# Antibody Fv variants at a helix and loop surface of the Death-on-curing protein

Target, the Death-on-curing protein from Pseudomonadota: MSSWRWIRADLVYAVHEIQLARHGGLDGIRDKNAVESALARPEQLDAYGNPKPDTADLAAAYAYGFARNHGFSDGNKRTAWVIARVFLADNGLSLQFSEIDAIHTMESVANGSLEEKQLADWFRQRIV

Starting antibody Fv: VH: QVQLQESGPGLVKPSETLSLTCTVSGFSISRAHWHWVRQAPGKGLEWLGVIYHDGGTDYNTPFTSRLTISVDTSKNQFSLKLSSVTAADTAVYYCARESVGSLVHWGQGTLVTVSS VL: EIVLTQSPDFQSVTPKEKVTITCRASQSVSSFVHWYQQKPDQSPKLLIKHATLLNSGIPSRFSGSGSGTDFTLTINSLEAEDAATYYCQQSKDDPYTFGQGTKLEIK

Computed backbone of the complex, before any changes:
């Protein structure tokens, strides 16, 4: 039995709607399977991963999946960041970070210059 | 504040082309996906097709040979043409805006009657 | 094409009662199900999006649940203005499809 509180699909759509309302951009979903895959990957990693993932690995799997899979027409990066933070908060963990560092890190994920394991290390160093 | 309004002839003769326009206000048509849905009297809702923000279209299978959806971004309008109509095409026609799968805003609908 | 089957087709209900309408998909639609209310001579109005999210301006007595193939719309305390026809719709696959509708009347 998993002990983690997982991100629900309805939360992803609610978060995305808020990000578009606040920041603008193209409405819509580009790839419904990509959104579902980004949701499923952290649970798959927890179930089958070797070594067993920690919370940083799982938060990074969420953020990387949503930022890289391009499931939405716009707002993928901002949605990815919020979802990872909600995952940590729902599981009783706090994150300390600078806004500038977080923006640059998520831009590096989106453009492909930061890999998922590097993103996990970034989270691991800032979880308190 | 997003408003959609259908316009066009309410009576069309069999074998002719049904032509409708949806005028969108309060939202740029280039930022979303736009749908046509119809409802025959006393019947349920039937999805006809969509035009995407990039101009691509997708039509319900029975209509692929008869249906054309187009957009005029300069007028903030999108349109439906359904050729070779019969009495079976008599319905209320709705235009709608999609937000991530749901049809969040609808026009008030326009009845089109196909009659000789 | 994904077929949505609603149940019941028709229900006559007393104000203040709890009403449940179901929608079954012929294959999984994950959470891509939306619910609409349509009153006579009006356009459909979005109630619930993505199975469970209440649309803005919709009274909290409306709720939705389910994922995969089985979905439910619930009205927890029916009011007179809720007399209408209700439709589910899936957006998982093209073509988008609607259920056949459920008509609610007030006793």
């Amino acid at each position: 039995m998993s002990s983690w509180r997982w991100i629900r699909a309805d939360l992803v759509y609610a978060v995305h709607e808020i990000q578009l309302a606040r920041h603008g951009g193209l409405d819509g979903i580009r790839d419904k399977n990509a959104v579902e895959s980004a949701l499923a990957r952290p649970e798959q990693l927890d179930a089958y991963g070797n070594p067993k993932p920690d919370t940083a690995d799982l938060a990074a799997a969420y953020a990387y999946g949503f930022a890289r899979n391009h499931g939405f027409s716009d707002g993928n990066k901002r949605t990815a960041w919020v979802i990872a933070r909600v995952f940590l908060a729902d599981n009783g963990l706090s994150l300390q970070f600078s806004e500038i560092d977080a923006i640059h890190t998520m831009e590096s994920v989106a453009n492909g210059s930061l890999e998922e394991k590097q993103l996990a290390d970034w989270f691991r160093q800032r979880i308190v | 504040q997003v408003q959609l309004q259908e316009s066009g002839p309410g009576l069309v003769k069999p074998s002719e082309t049904l032509s409708l326009t949806c005028t969108v206000s309060g939202f740029s048509i280039s930022r979303a996906h736009w749908h046509w849905v119809r409802q025959a009297p006393g019947k349920g809702l039937e999805w006809l097709g969509v035009i995407y923000h990039d101009g691509g279209t997708d039509y319900n299978t029975p209509f692929t040979s008869r249906l054309t959806i187009s957009v005029d971004t300069s007028k903030n309008q999108f349109s439906l043409k359904l050729s070779s109509v019969t009495a079976a095409d008599t319905a209320v026609y709705y235009c709608a805006r999609e937000s991530v799968g749901s049809l969040v805003h609808w026009g008030q609908g326009t009845l089109v009657t196909v009659s000789s | 094409e994904i077929v949505l089957t609603q149940s019941p087709d028709f229900q006559s209900v007393t104000p203040k009662e709890k009403v449940t309408i179901t929608c079954r998909a012929s294959q999984s639609v994950s959470s891509f199900v939306h619910w609409y209310q349509q009153k006579p001579d009006q356009s459909p109005k979005l109630l619930i999006k993505h199975a469970t999210l209440l649309n803005s301006g919709i009274p909290s007595r409306f709720s939705g649940s389910g994922s995969g193939t089985d979905f439910t719309l619930t009205i927890n305390s029916l009011e007179a203005e809720d007399a209408a026809t209700y439709y589910c719709q899936q957006s998982k696959d093209d073509p988008y499809t609607f259920g056949q509708g459920t008509k609610l009347e007030i006793k």

The site on the target combined a loop, running from G24 to R30, with helical residues on either side of it in sequence. Antibody residues are marked HC (heavy chain) or LC (light chain), and residues without a prefix belong to the target. Numbering is sequential along each chain and follows no antibody scheme. All structures and binding effects described here were computed, and none was measured.

In the starting model, the HC held the loop, with HC R31, HC R97 and HC S99 converging on D27. The LC covered the helices, meeting D10, Y13, A14 and E17 through CDR-L2 and the adjoining framework, and K32, N33 and E36 through CDR-L1 and CDR-L3. Each design was made from, and compared with, the highest-ranked sequence up to that point, called the baseline.

## CDR-L3 and the helix bearing K32

The first design carried LC S91Y, replacing a serine that was linked to K32 by a backbone hydrogen bond. It scored far below the baseline, and the complex could not be modelled with confidence. A backbone bond does not itself require serine, so the likelier difficulty was a lack of room for the tyrosine ring.

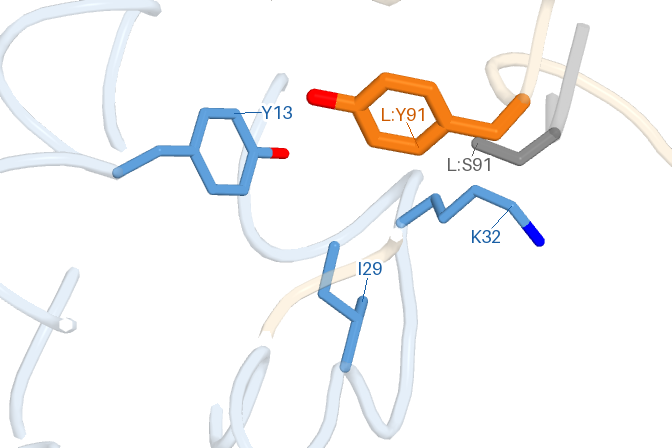
LC S91Y beside Y13, I29 and K32, with the old side chain in gray, the new one in orange and target residues in blue. Each close-up shows one of several predicted models, with close polar atoms joined by dashes; the description keeps to bonds found in a majority of the models.

At the next position, LC K92Y exchanged a lysine that hydrogen-bonded to N33 and formed a salt bridge with E36. The design was predicted to bind more weakly and was set aside. No reliable pose was available to inspect, but tyrosine lacks a positive charge and presumably could not replace lysine as a partner for the glutamate.

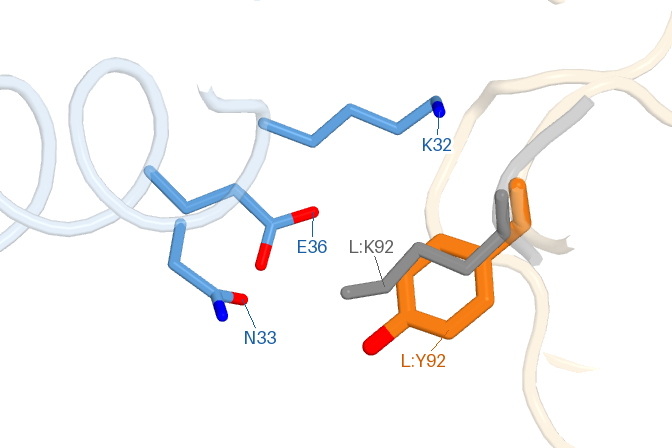
LC K92Y with target residues K32, N33 and E36.

## CDR-H1 and CDR-H2 along the target loop

HC H53I put isoleucine in place of a CDR-H2 histidine that rested against L26. The predicted effect was strongly negative, and the starting sequence remained the baseline. The placement of this variant was uncertain. Although isoleucine might seem a natural neighbor for leucine, the result suggested that the flat shape or polar nitrogens of histidine mattered more than hydrophobicity.

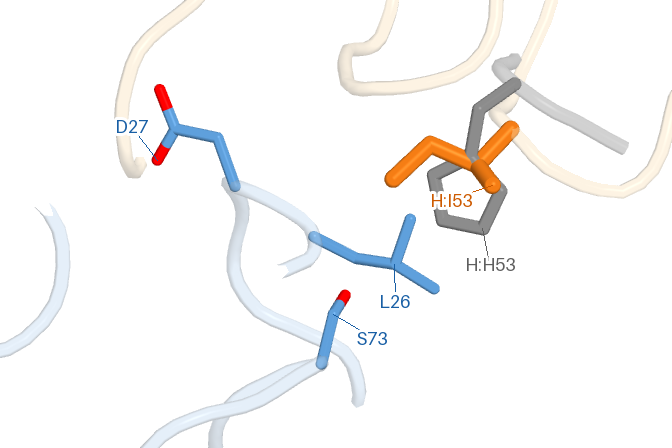
HC H53I with target residues L26, D27 and S73.

In CDR-H1, HC H33Y altered a histidine that only grazed D27 and G28. The modelled interaction got stronger, and this design became the baseline. The tyrosine lay against L26 and G28 and formed a hydrogen bond with S73. Its longer reach probably filled space that histidine had left open, particularly over G28, where the absence of a side chain lets a ring approach the backbone.

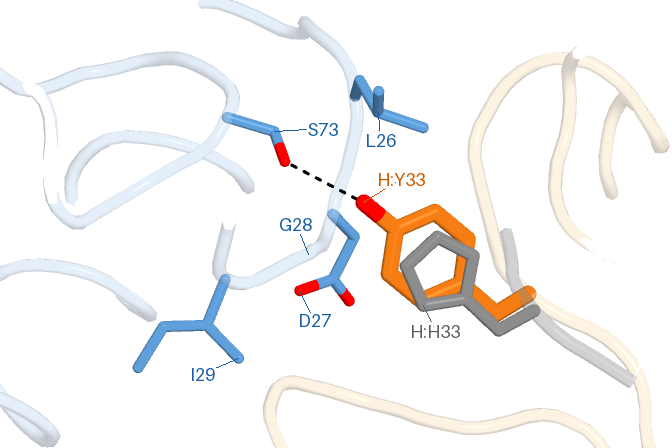
HC H33Y among target residues L26, D27, G28, I29 and S73.

## The light chain opposite N33 and E36

LC K92D reversed the charge of the CDR-L3 lysine, which in the new baseline hydrogen-bonded to N33. By the score it was far inferior, and it gave no dependable pose. Repulsion between aspartate and the nearby E36 was a plausible cause. Both this result and that of LC K92Y fitted a preference for a long, positively charged side chain, and the lysine was retained.

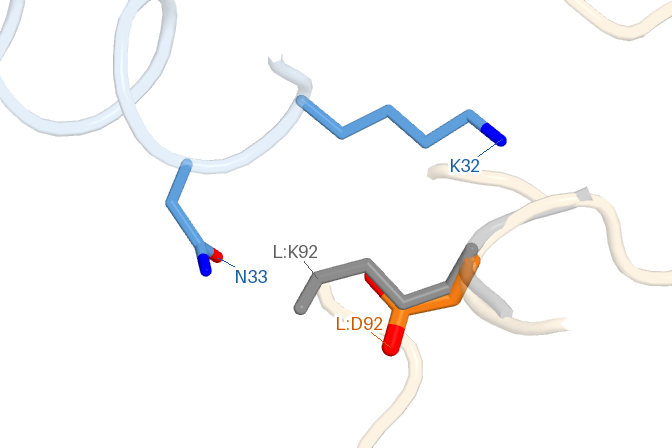
LC K92D, laid onto the earlier design's pose, with target residues K32 and N33.

LC S30K introduced lysine in CDR-L1, where the serine now made only marginal contact with E36. This design scored below the baseline and was not kept. The lysine hydrogen-bonded to N33 and lay alongside E36 without forming a salt bridge. These added contacts did not explain the decline, although restraining a flexible side chain close to LC K92, of like charge, may have carried a cost.

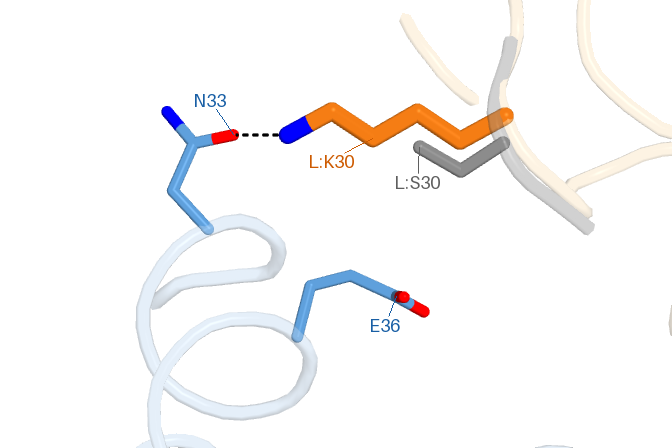
LC S30K with target residues N33 and E36.

## The margins of the loop and the helix at D10

HC A32S/Y33H combined a change to an alanine that lightly touched L26 and D27 with reversion of the tyrosine that engaged L26, G28 and S73. Weaker binding was predicted, so the baseline stood. The serine brushed D27, and the restored histidine only skimmed D27, G28 and I29. Nearby, HC H53 gave up its packing against L26 and hydrogen-bonded to S73. Given the result of HC H33Y alone, loss of the tyrosine was the likely cause, while the contribution of the serine remained unresolved.

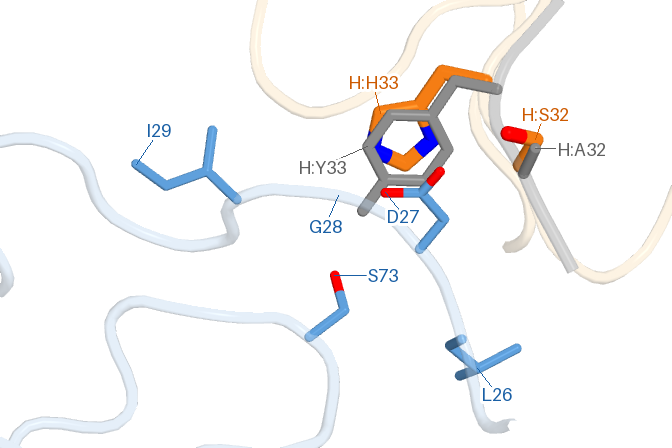
HC A32S/Y33H with target residues L26, D27, G28, I29 and S73.

HC S30P/E98R changed a CDR-H1 serine at the edge of L26 and a CDR-H3 glutamate in slight contact with D27. The pair scored far below the baseline, and no trustworthy arrangement of the complex emerged. Proline could have distorted CDR-H1, or the larger, oppositely charged arginine could have disturbed the base of CDR-H3. The two effects could not be separated, and neither mutation was carried forward.

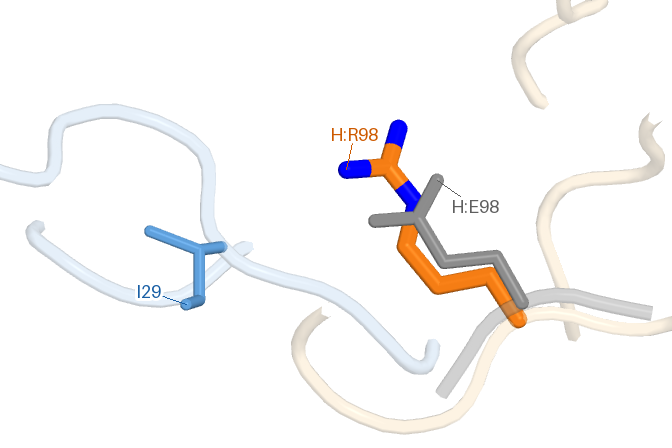
HC E98R with target residue I29.

LC T52H/Y96D replaced a threonine that hydrogen-bonded to D10 and a tyrosine that just reached K32. The modelled interaction got weaker, and the pair was dropped. Histidine still touched D10 but lacked the hydrogen bond, while aspartate made no persistent contact with the target, despite its charge being complementary to K32. Either the lost bond or the removal of an aromatic ring from CDR-L3 might have been responsible.

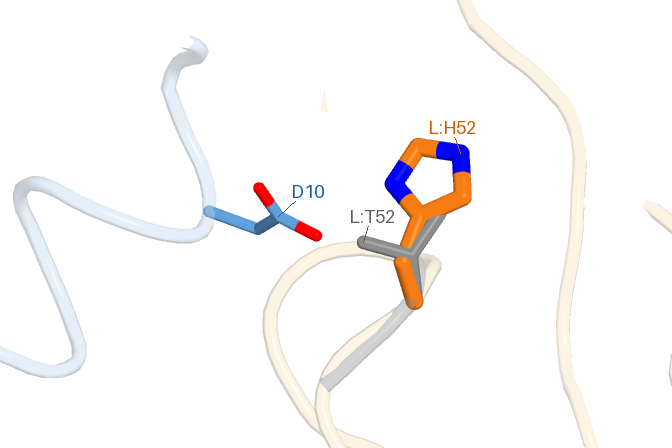
LC T52H with target residue D10.

## The surface around Y13 and I29

HC V100T exchanged a methyl group for a hydroxyl on the CDR-H3 valine that sat against Y13, G28 and I29. The design was predicted to bind more tightly, and the mutation joined HC H33Y in the baseline. Threonine kept only the packing against I29. In addition, HC Y33 lost its contacts with L26 and S73, and LC F32 lost its contact with I29. The contacts therefore did not account for the gain, although a small polar group may have been better suited than a methyl to the neighboring loop backbone.

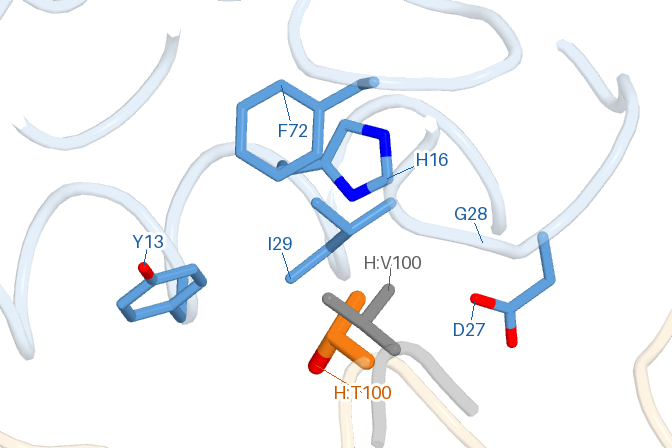
HC V100T among target residues Y13, H16, D27, G28, I29 and F72.

In CDR-L2, LC H50Q substituted glutamine for a histidine lying against Y13. The predicted effect was large and negative, leaving the baseline unchanged. Glutamine also lay against Y13, and HC Y33 regained its hydrogen bond to S73, so no lost contact explained the result. One interpretation was that a flexible amide matched the aromatic surface of Y13 less well than a rigid ring.

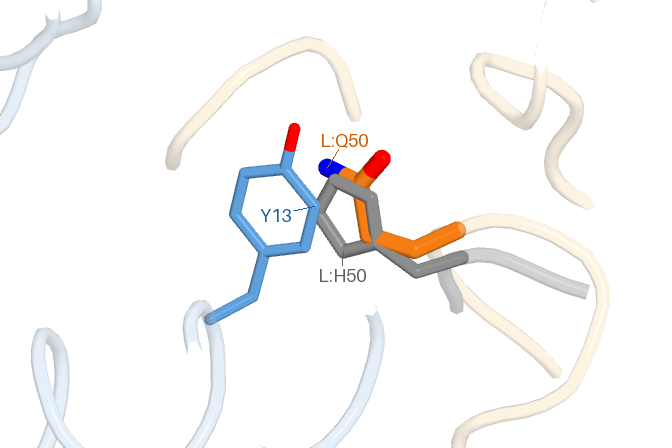
LC H50Q with target residue Y13.

## CDR-H3 and the contacts around D27

HC I29V/G101S altered a CDR-H1 isoleucine and a CDR-H3 glycine, neither of which touched the target consistently. This design was superior by the score, and both mutations entered the baseline. The valine remained out of contact, and the serine made only glancing contact with the target's I29 and K32. Elsewhere, HC R31 settled against L26, HC T100 gained a backbone hydrogen bond to D27, and LC L53 reached D10. The benefit thus appeared to be indirect, perhaps through repacking beneath CDR-H1 or a less flexible CDR-H3, and could not be assigned to either mutation alone.

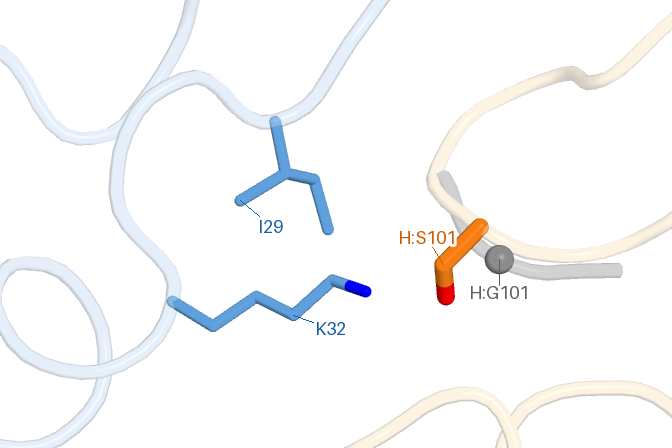
HC G101S with target residues I29 and K32.

HC H53A/S99R removed a histidine that contacted L26 and hydrogen-bonded to the backbone of D27, together with a serine that also hydrogen-bonded to D27. The modelled interaction got much weaker, and both mutations were discarded. Alanine preserved the L26 contact, while arginine lay along E17 and D27 and formed a salt bridge with E17, but neither kept its predecessor's bond to D27. HC R31 lost its hold on G25 and L26, and HC T100 gained contact with Y13 while losing its backbone bond to D27. The new salt bridge apparently could not offset this wider loosening around the loop, to which either mutation may have contributed.

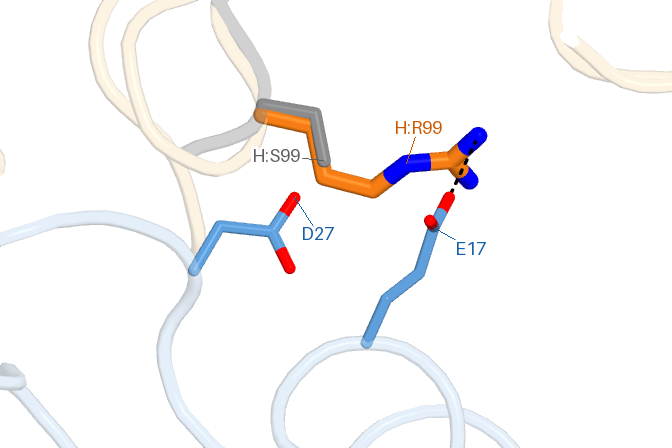
HC S99R with target residues E17 and D27.

## CDR-L2 and the helix bearing A14

LC L53I replaced the leucine covering D10 and A14 with its isomer. It scored below the baseline and was not adopted. Isoleucine touched the same residues, while HC T100 gained contact with Y13 and LC F32 lost contact with E36. Moving the branch point nearer the backbone may have shifted how the LC sat across the helices.

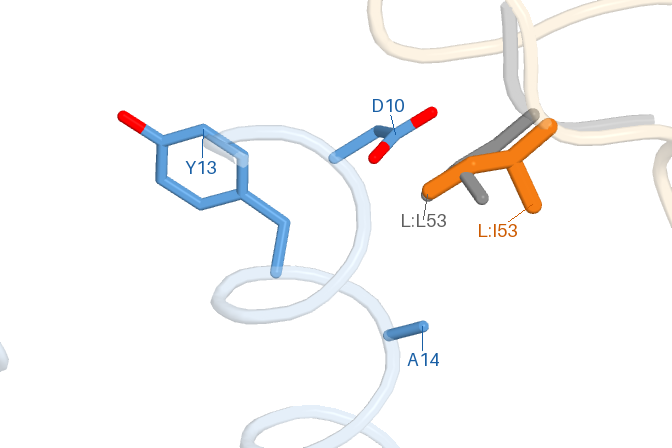
LC L53I with target residues D10, Y13 and A14.

## The interface as a whole

The best design carried HC I29V/H33Y/V100T/G101S with an unchanged LC. It scored far above the starting Fv, and its interface was predicted with confidence.

Sequence of the best design: VH: QVQLQESGPGLVKPSETLSLTCTVSGFSVSRAYWHWVRQAPGKGLEWLGVIYHDGGTDYNTPFTSRLTISVDTSKNQFSLKLSSVTAADTAVYYCARESTSSLVHWGQGTLVTVSS VL: EIVLTQSPDFQSVTPKEKVTITCRASQSVSSFVHWYQQKPDQSPKLLIKHATLLNSGIPSRFSGSGSGTDFTLTINSLEAEDAATYYCQQSKDDPYTFGQGTKLEIK

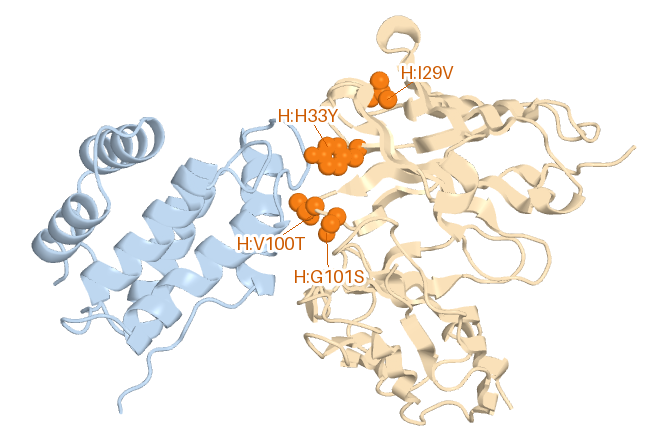
The whole final complex, with the target in pale blue, the Fv in pale orange and the side chains that differ from the start as orange spheres.

The predictions favored a binder that surrounded D27 with polar partners: a salt bridge from HC R97, hydrogen bonds from HC S99 and HC H53, and backbone bonds from HC R31 and HC T100. Along the same loop they preferred tyrosine to histidine at HC 33 over G28, histidine at HC 53 beside L26, and threonine to valine at HC 100 against I29. HC V29 and HC S101 were supported only as a pair.

On the helices, the favored arrangement placed the rings of LC H50 and LC F32 against Y13, and LC L53 over D10 and A14. The acidic residues met lysines, LC K49 at E17 and LC K92 at E36, and small hydroxyl side chains, LC T52 at D10 and LC S30 at E36. K32 was held by LC S91 and LC Y96. The roles of HC R31, HC R97, LC F32 and LC K49 rested on modelled contacts alone, since these residues were never varied.

The predictions argued against bulk at LC 91, loss of the positive charge at LC 92, lysine at LC 30, isoleucine at LC 53, and the non-aromatic replacements tried for HC H53 and LC H50. Overall, they favored modest adjustments around the target loop that preserved the hydrogen bonds to D27, and gave little reason to add a long charged side chain merely because an acidic residue lay within reach.